Interviewer: What is the target, and where does the binder sit?

Designer: It is a cystatin domain-containing protein from the fish Sinocyclocheilus grahami. The binder, a nanobody, covers a site made of strands, one side of a helix and nearby loops. All structures and binding effects here are inferred by computation, not observed.

Interviewer: Here are the sequences, each numbered sequentially, without antibody-specific numbering.

Target: MSMPGGWSPVKPVTLEVIKICLEMRKQIEDNVENGSDSKVYIPLVYSSQIVNGTNYVVKVFLGGRDDGVCVHAKVHQALACSGGKLTLSGFQFPKTFGEPLNPF

Starting nanobody: QVQLQESGGGLVQAGGSLRLSCAASGSISSIFISGWYRQAPGKEREFVAAILRGGSTLYADSVKGRFTISRDNAKNTVYLQMNSLKPEDTAVYYCAVYADRDSPIPYWGQGTQVTVSS

A model of the two together, with the target as the first chain:
């Protein structure tokens, strides 16, 4: 449970967060060309912030050679009364597996 | 299919150490990420540490410097060495592995209780 305005601790992805990441997969992958294995898309951990809707930052493992590469993606989910629409609001790429997930 | 068996939990005094083990069986050659998570009563499950097949590691800030994740490929076992334990580390610790490149859902162990007394 996230406090309003604050970011949650880093948590394992839930089925809901996995669904969000899958719905945004094309948009996220369009921004992370070259250096990823296109078959691998594994959301690992996330943090969330309750604002007008919910912001998510998610570490997604994309595979690749050796230790592979990650993206840290920011997705905003609008309030349900506003349709609950998802927007890719930011990303950081490339990220190593071991880089911590910090909200942005 | 992957089956996970955790061991090594128990009761330990603050400042002490424990080593958790997670033995994997089944389709183990497909495992590419292994990790540890924990859940205290009444709280959400939280990330502790993860390790790639290639050896790269990721730690939660709260355990960095105190916990070490490692693998023994010959035994198909992932370890969590927990040092300088605090009462706040009390939780059920769960092993999880990713073994299906087409699925973002890991296989979970049943958990092992770690209790740190003050």
């Amino acid at each position: 449970m996230s406090m309003p305005g604050g970011w949650s601790p880093v948590k394992p992805v839930t089925l809901e967060v996995i669904k969000i990441c899958l719905e945004m997969r094309k948009q996220i992958e369009d921004n992370v060309e070259n250096g990823s294995d296109s078959k691998v898309y594994i959301p690992l951990v996330y943090s969330s912030q309750i604002v007008n809707g919910t912001n998510y930052v998610v570490k997604v493992f994309l595979g690749g050679r050796d230790d592979g590469v990650c993206v840290h993606a920011k997705v905003h989910q609008a309030l349900a009364c506003s349709g609950g629409k998802l927007t890719l609001s930011g990303f950081q790429f490339p990220k190593t597996f071991g880089e911590p997930l910090n909200p942005f | 299919q992957v089956q996970l068996q955790e061991s090594g939990g128990g009761l330990v005094q603050a400042g002490g150490s424990l080593r958790l083990s997670c033995a994997a069986s089944g389709s183990i050659s497909s495992i590419f990420i292994s990790g540890w998570y924990r859940q205290a009563p009444g709280k959400e499950r939280e990330f502790v540490a993860a390790i790639l097949r290639g050896g790269s590691t990721l730690y939660a800030d709260s355990v960095k410097g105190r916990f070490t994740i490692s693998r023994d490929n010959a035994k198909n076992t992932v370890y969590l060495q927990m040092n300088s334990l605090k009462p706040e580390d009390t939780a059920v610790y769960y092993c999880a592995v990713y073994a299906d490149r087409d699925s973002p859902i890991p296989y979970w162990g049943q958990g092992t209780q770690v209790t740190v007394s003050s």

That nanobody is our initial reference, the best design so far. What happens when it gets S56T and L58P?

Designer: Both are in CDR2. S56 hydrogen-bonds to target D67 and rests against F97, while L58 lies on target K59, F97 and G98. The variant ranks far worse, with no reliable placement on the target. Proline may distort the backbone, or threonine may crowd the site.

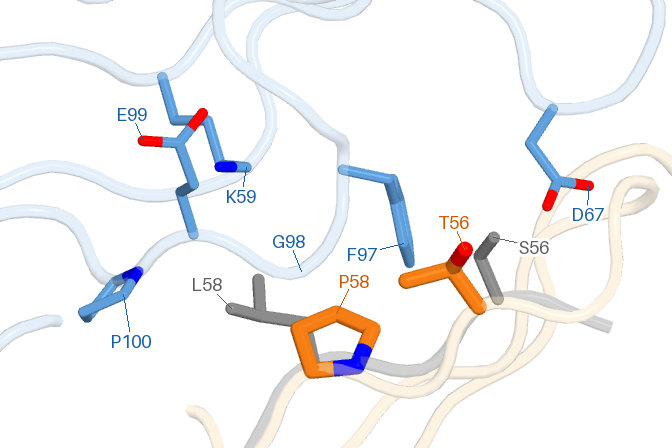
Binder L58P and S56T, overlaid on the earlier pose near target K59, D67 and F97, with old side chains gray, new ones orange and target residues blue. Here and below, any dashes link polar atoms that lie close in one sampled model; the text follows the consensus of the predictions, so the two can differ.

Interviewer: And S56M with R101S?

Designer: S56 has that bond to target D67, and R101 in CDR3 leans on target V40. This comes out far behind in the prediction, again without a dependable pose. Methionine lacks serine's hydroxyl, which may matter, but R101 changes too.

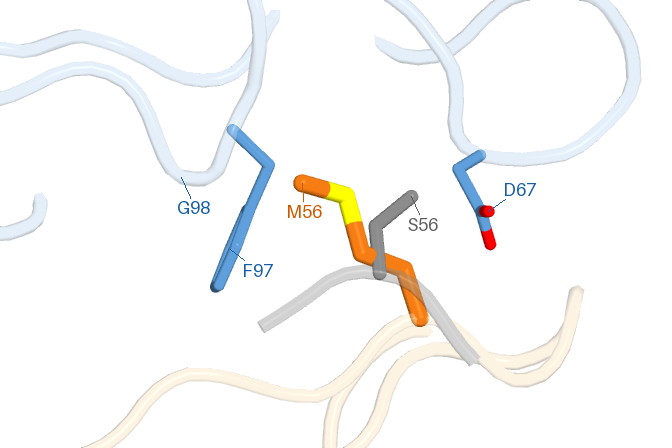
Binder S56M beside target D67, F97 and G98.

Interviewer: What about I33L and G54N?

Designer: I33 in CDR1 nestles among target L44, F61 and F97; G54 in CDR2 grazes D67. The pair ranks worse. L33 keeps only F97. N54 bonds to the backbone of target D66, but binder L52 and S56 lose D67, suggesting that CDR2 shifts.

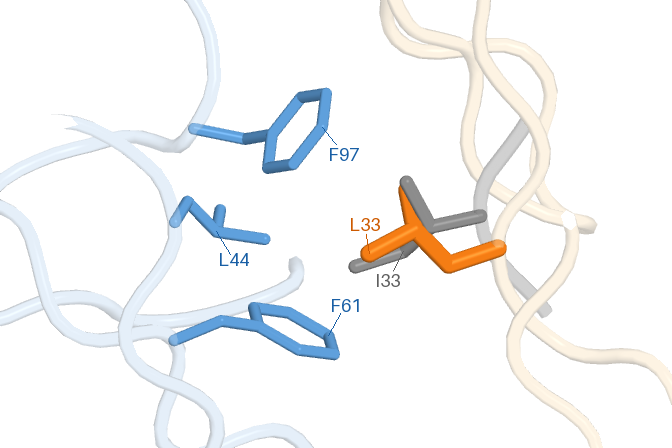
Binder I33L among target L44, F61 and F97.

Interviewer: How do G55T and R101G fare?

Designer: G55 in CDR2 brushes target D67, and R101 rests on V40. They come out behind. T55 still only brushes D67, while G101 skims target K39 and I42. Losing the packing on V40 could contribute.

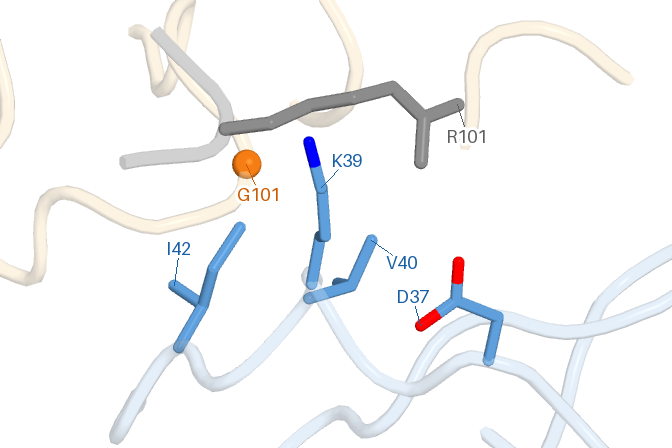
Binder R101G near target K39, V40 and I42.

Interviewer: Suppose we make F32A and A99L.

Designer: F32 in CDR1 presses on target I42 and F61; A99 in CDR3 has no steady contact. The variant ranks better and becomes the reference. Both new residues merely graze I42, but binder Y98 gains a hydrogen bond to the backbone of target L44, P104 reaches L22, and E44 packs against M1. Removing the bulky ring may let CDR3 settle, though leucine could also contribute.

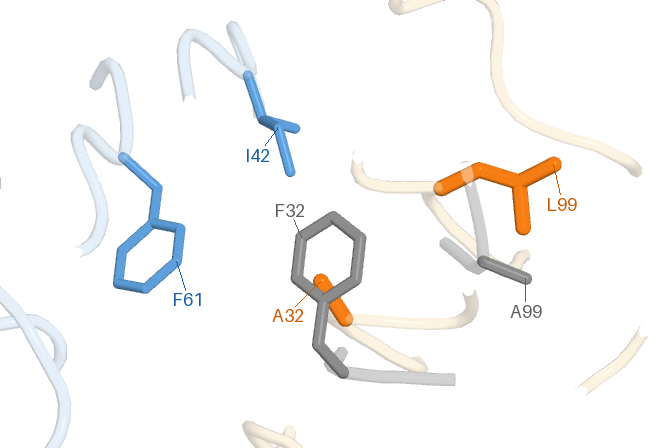
Binder F32A and A99L near target I42 and F61.

Interviewer: What do L52Y and I105V do?

Designer: L52 in CDR2 contacts target F61, D67 and F97, and I105 in CDR3 touches L15 on the helix. The prediction is about level, so the reference stays. Y52 keeps the same partners and V105 adds target I18, while binder E44 loses M1. There appears to be room for a ring at 52.

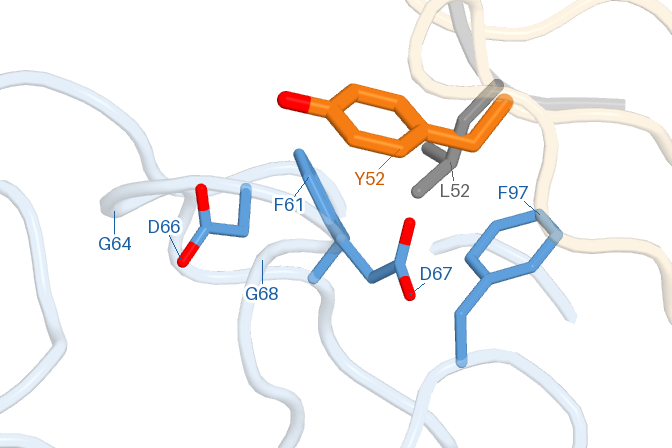
Binder L52Y beside target F61, D67 and F97.

Interviewer: And L52F together with L58I?

Designer: These leucines flank target F97, with L52 also on F61 and D67, and L58 on K59 and G98. The result ranks far worse, and its position on the target is uncertain. Since tyrosine fits at 52, I suspect isoleucine's branching near the backbone at 58, but neither change is isolated.

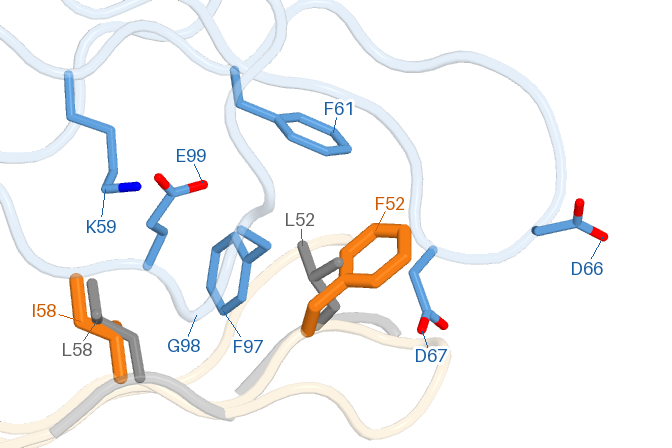
Binder L58I and L52F around target K59, F61, D67 and F97.

Interviewer: Where do G55R and D100V lead?

Designer: G55 lightly touches target D67, and D100 in CDR3 lightly touches I42. This variant comes out ahead, and both changes carry forward. R55 still just brushes D67, and V100 skims target V40 and I42. Such faint contacts explain little. Valine plausibly suits that nonpolar patch better than a charged aspartate, and arginine may complement the acidic loop.

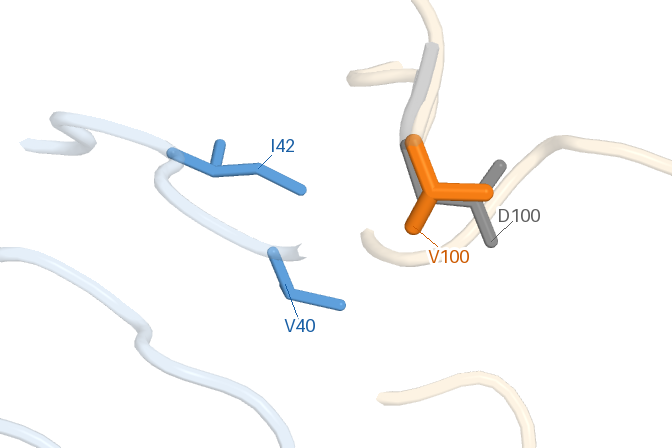
Binder D100V near target V40 and I42.

Interviewer: What about S103L alone?

Designer: S103 in CDR3 has no consistent partner. With leucine the design ranks better, giving a new reference. L103 lightly meets target I18 and L22, and binder V100 now packs against V40. A nonpolar side chain probably suits this greasy side of the helix and may steady the loop.

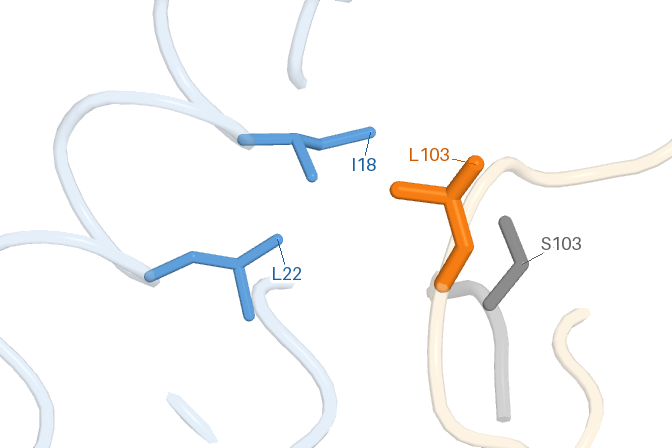
Binder S103L beside target I18 and L22.

Interviewer: Then G54R with L103V?

Designer: G54 grazes target D67, and L103 has those light helix contacts. The ranking is essentially unchanged, so neither is kept. R54 skims target D66 and D67, V103 has no steady contact, and binder S56 loses a backbone hydrogen bond to D67. Leucine's reach may be dispensable, unless arginine compensates.

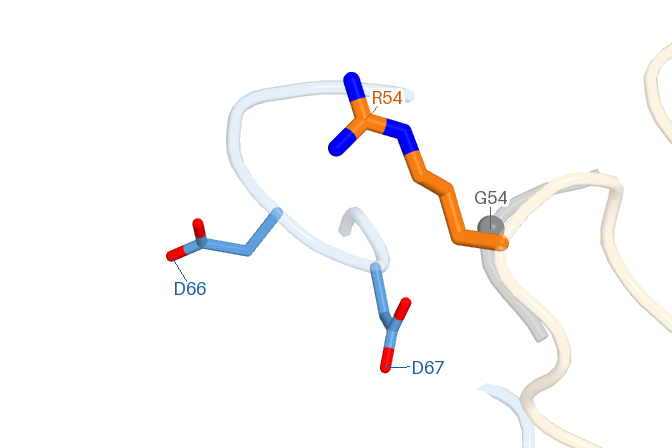
Binder G54R near target D66 and D67.

Interviewer: Does I51Y matter?

Designer: I51 in CDR2 has only a glancing contact with target F97. The variant ranks about the same and is set aside. Tyrosine does no more there, so the position seems peripheral. Binder S56 loses its backbone bond, and V100 and I105 lose some packing, without evident cost.

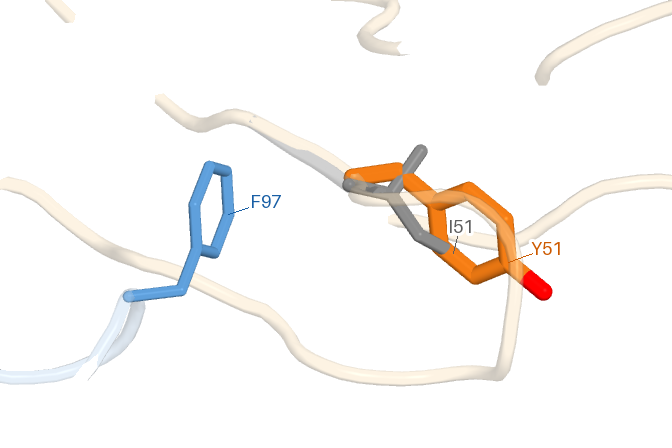
Binder I51Y near target F97.

Interviewer: How about L52N and Y98E?

Designer: L52 sits against target F61, D67 and F97. Y98 in CDR3 covers I42 and L44 and bonds to the L44 backbone. These come out behind in the prediction. N52 bonds to the D67 backbone and keeps F97 but loses F61; E98 keeps its packing partners but loses the hydrogen bond. Polar replacements probably cover this hydrophobic surface poorly.

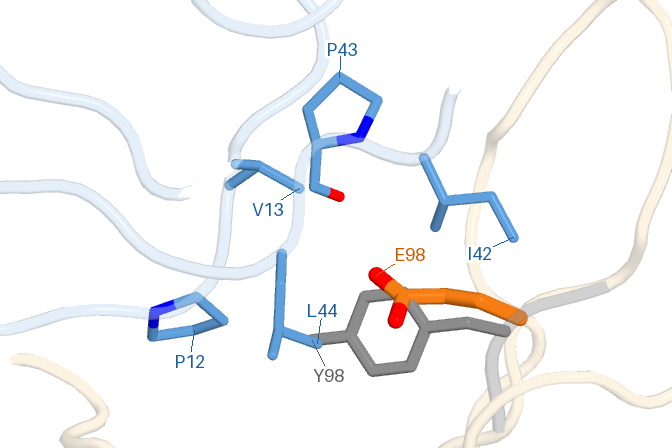
Binder Y98E near target I42, P43 and L44.

Interviewer: What happens with I33Y and S56Y?

Designer: I33 lies among target L44, F61 and F97, while S56 bonds to D67 through both side chain and backbone. The variant ranks far worse, with no trustworthy pose. Either ring could be too large. Every variant replacing S56 falls far behind, although each carries a second change.

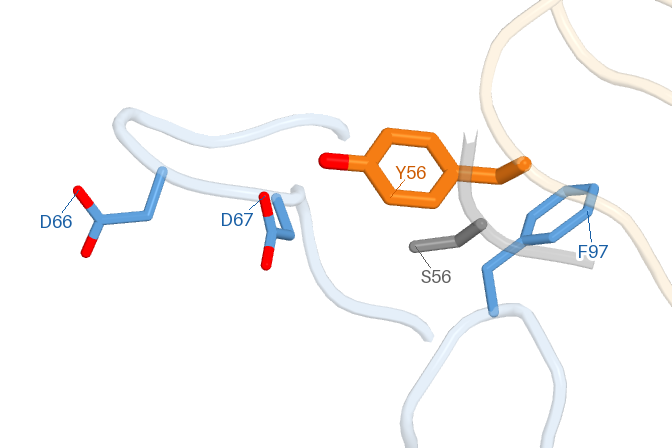
Binder S56Y beside target D66, D67 and F97.

Interviewer: And L58M with L99E?

Designer: L58 lies on target K59, F97 and G98, and L99 grazes I42. The prediction is roughly a tie, leaving the reference in place. Both new residues keep those contacts, though binder S56 and Y98 each lose a hydrogen bond involving backbone. Flexible methionine seems to fit where proline and isoleucine may not, and 99 apparently need not be hydrophobic.

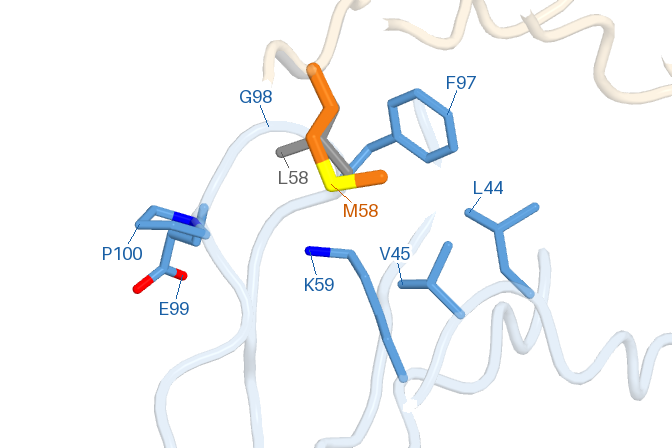
Binder L58M against target K59, F97 and G98.

Interviewer: What if A32F and V100D restore two starting residues?

Designer: A32 brushes target I42, and V100 rests on V40. Restoring them ranks far worse. F32 contacts target V40, I42 and F61, but D100 has no steady partner, and binder Y98 loses its bond to L44. That bond also vanishes in the tie with L99E, so it cannot be the whole explanation. Bulk at 32, charge at 100, or both seem unwelcome.

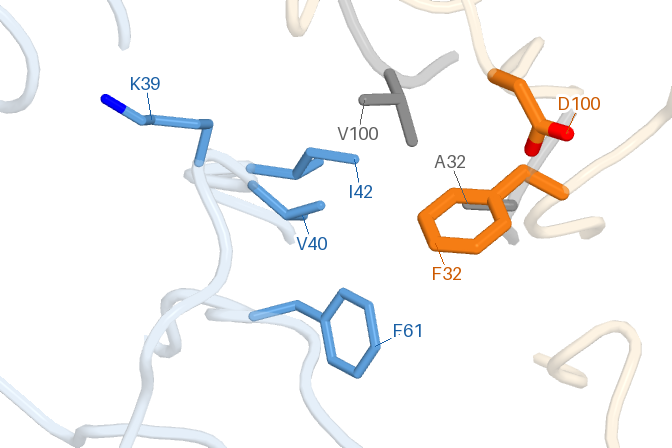
Binder A32F and V100D near target V40, I42 and F61.

Interviewer: What does I33L do by itself?

Designer: Isoleucine there touches target L44, F61 and F97. Leucine comes out far behind. It keeps L44 and F97 but loses F61, and binder framework residues Y37, E44 and R45 lose packing on target V45, K11 and P12, respectively. The two side chains are isomers, so shape likely matters, perhaps by setting how the whole nanobody sits.

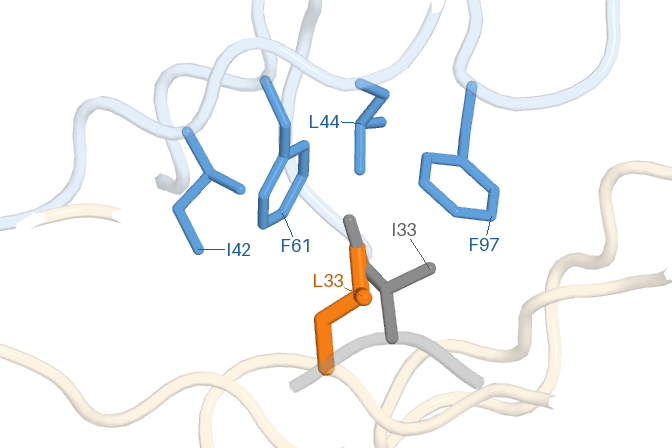
Binder I33L among target I42, L44, F61 and F97.

Interviewer: Which design is best overall?

Designer: The one carrying F32A, G55R, A99L, D100V and S103L. It ranks far better than the start, with a confidently predicted interface.

Final nanobody: QVQLQESGGGLVQAGGSLRLSCAASGSISSIAISGWYRQAPGKEREFVAAILRGRSTLYADSVKGRFTISRDNAKNTVYLQMNSLKPEDTAVYYCAVYLVRDLPIPYWGQGTQVTVSS

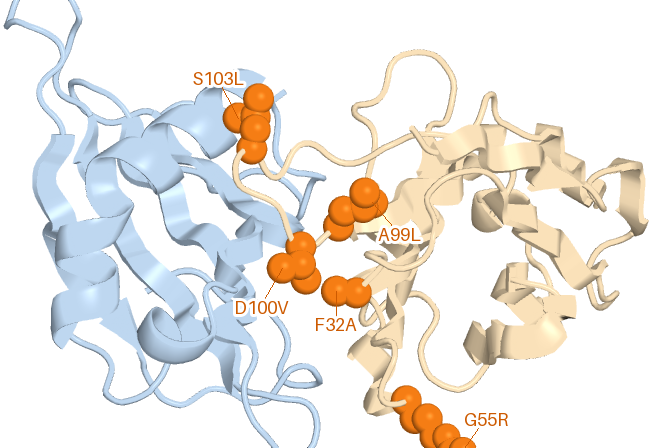
The final complex, with the target pale blue, the binder pale orange and side chains that differ from the start as orange spheres.

Interviewer: So what does this target want from a binder?

Designer: The predictions favor well-fitted hydrophobic cover of target L44, F61 and F97, most clearly by isoleucine at binder 33. Around it they favor leucine or tyrosine at 52, leucine or methionine at 58, and serine at 56 to bond with target D67. In CDR3, they favor Y98 over target I42 and L44, valine at 100 by V40, and a nonpolar residue at 103 near the helix, which binder P104 and I105 also contact. The framework adds packing on target V10, P12 and V45, and a salt bridge from binder E44 to target K11.

The clearest thing to avoid is leucine at 33. On the evidence of paired changes, the predictions also disfavor F32 with D100, N52 with E98, replacing S56 or R101, and proline or isoleucine at 58.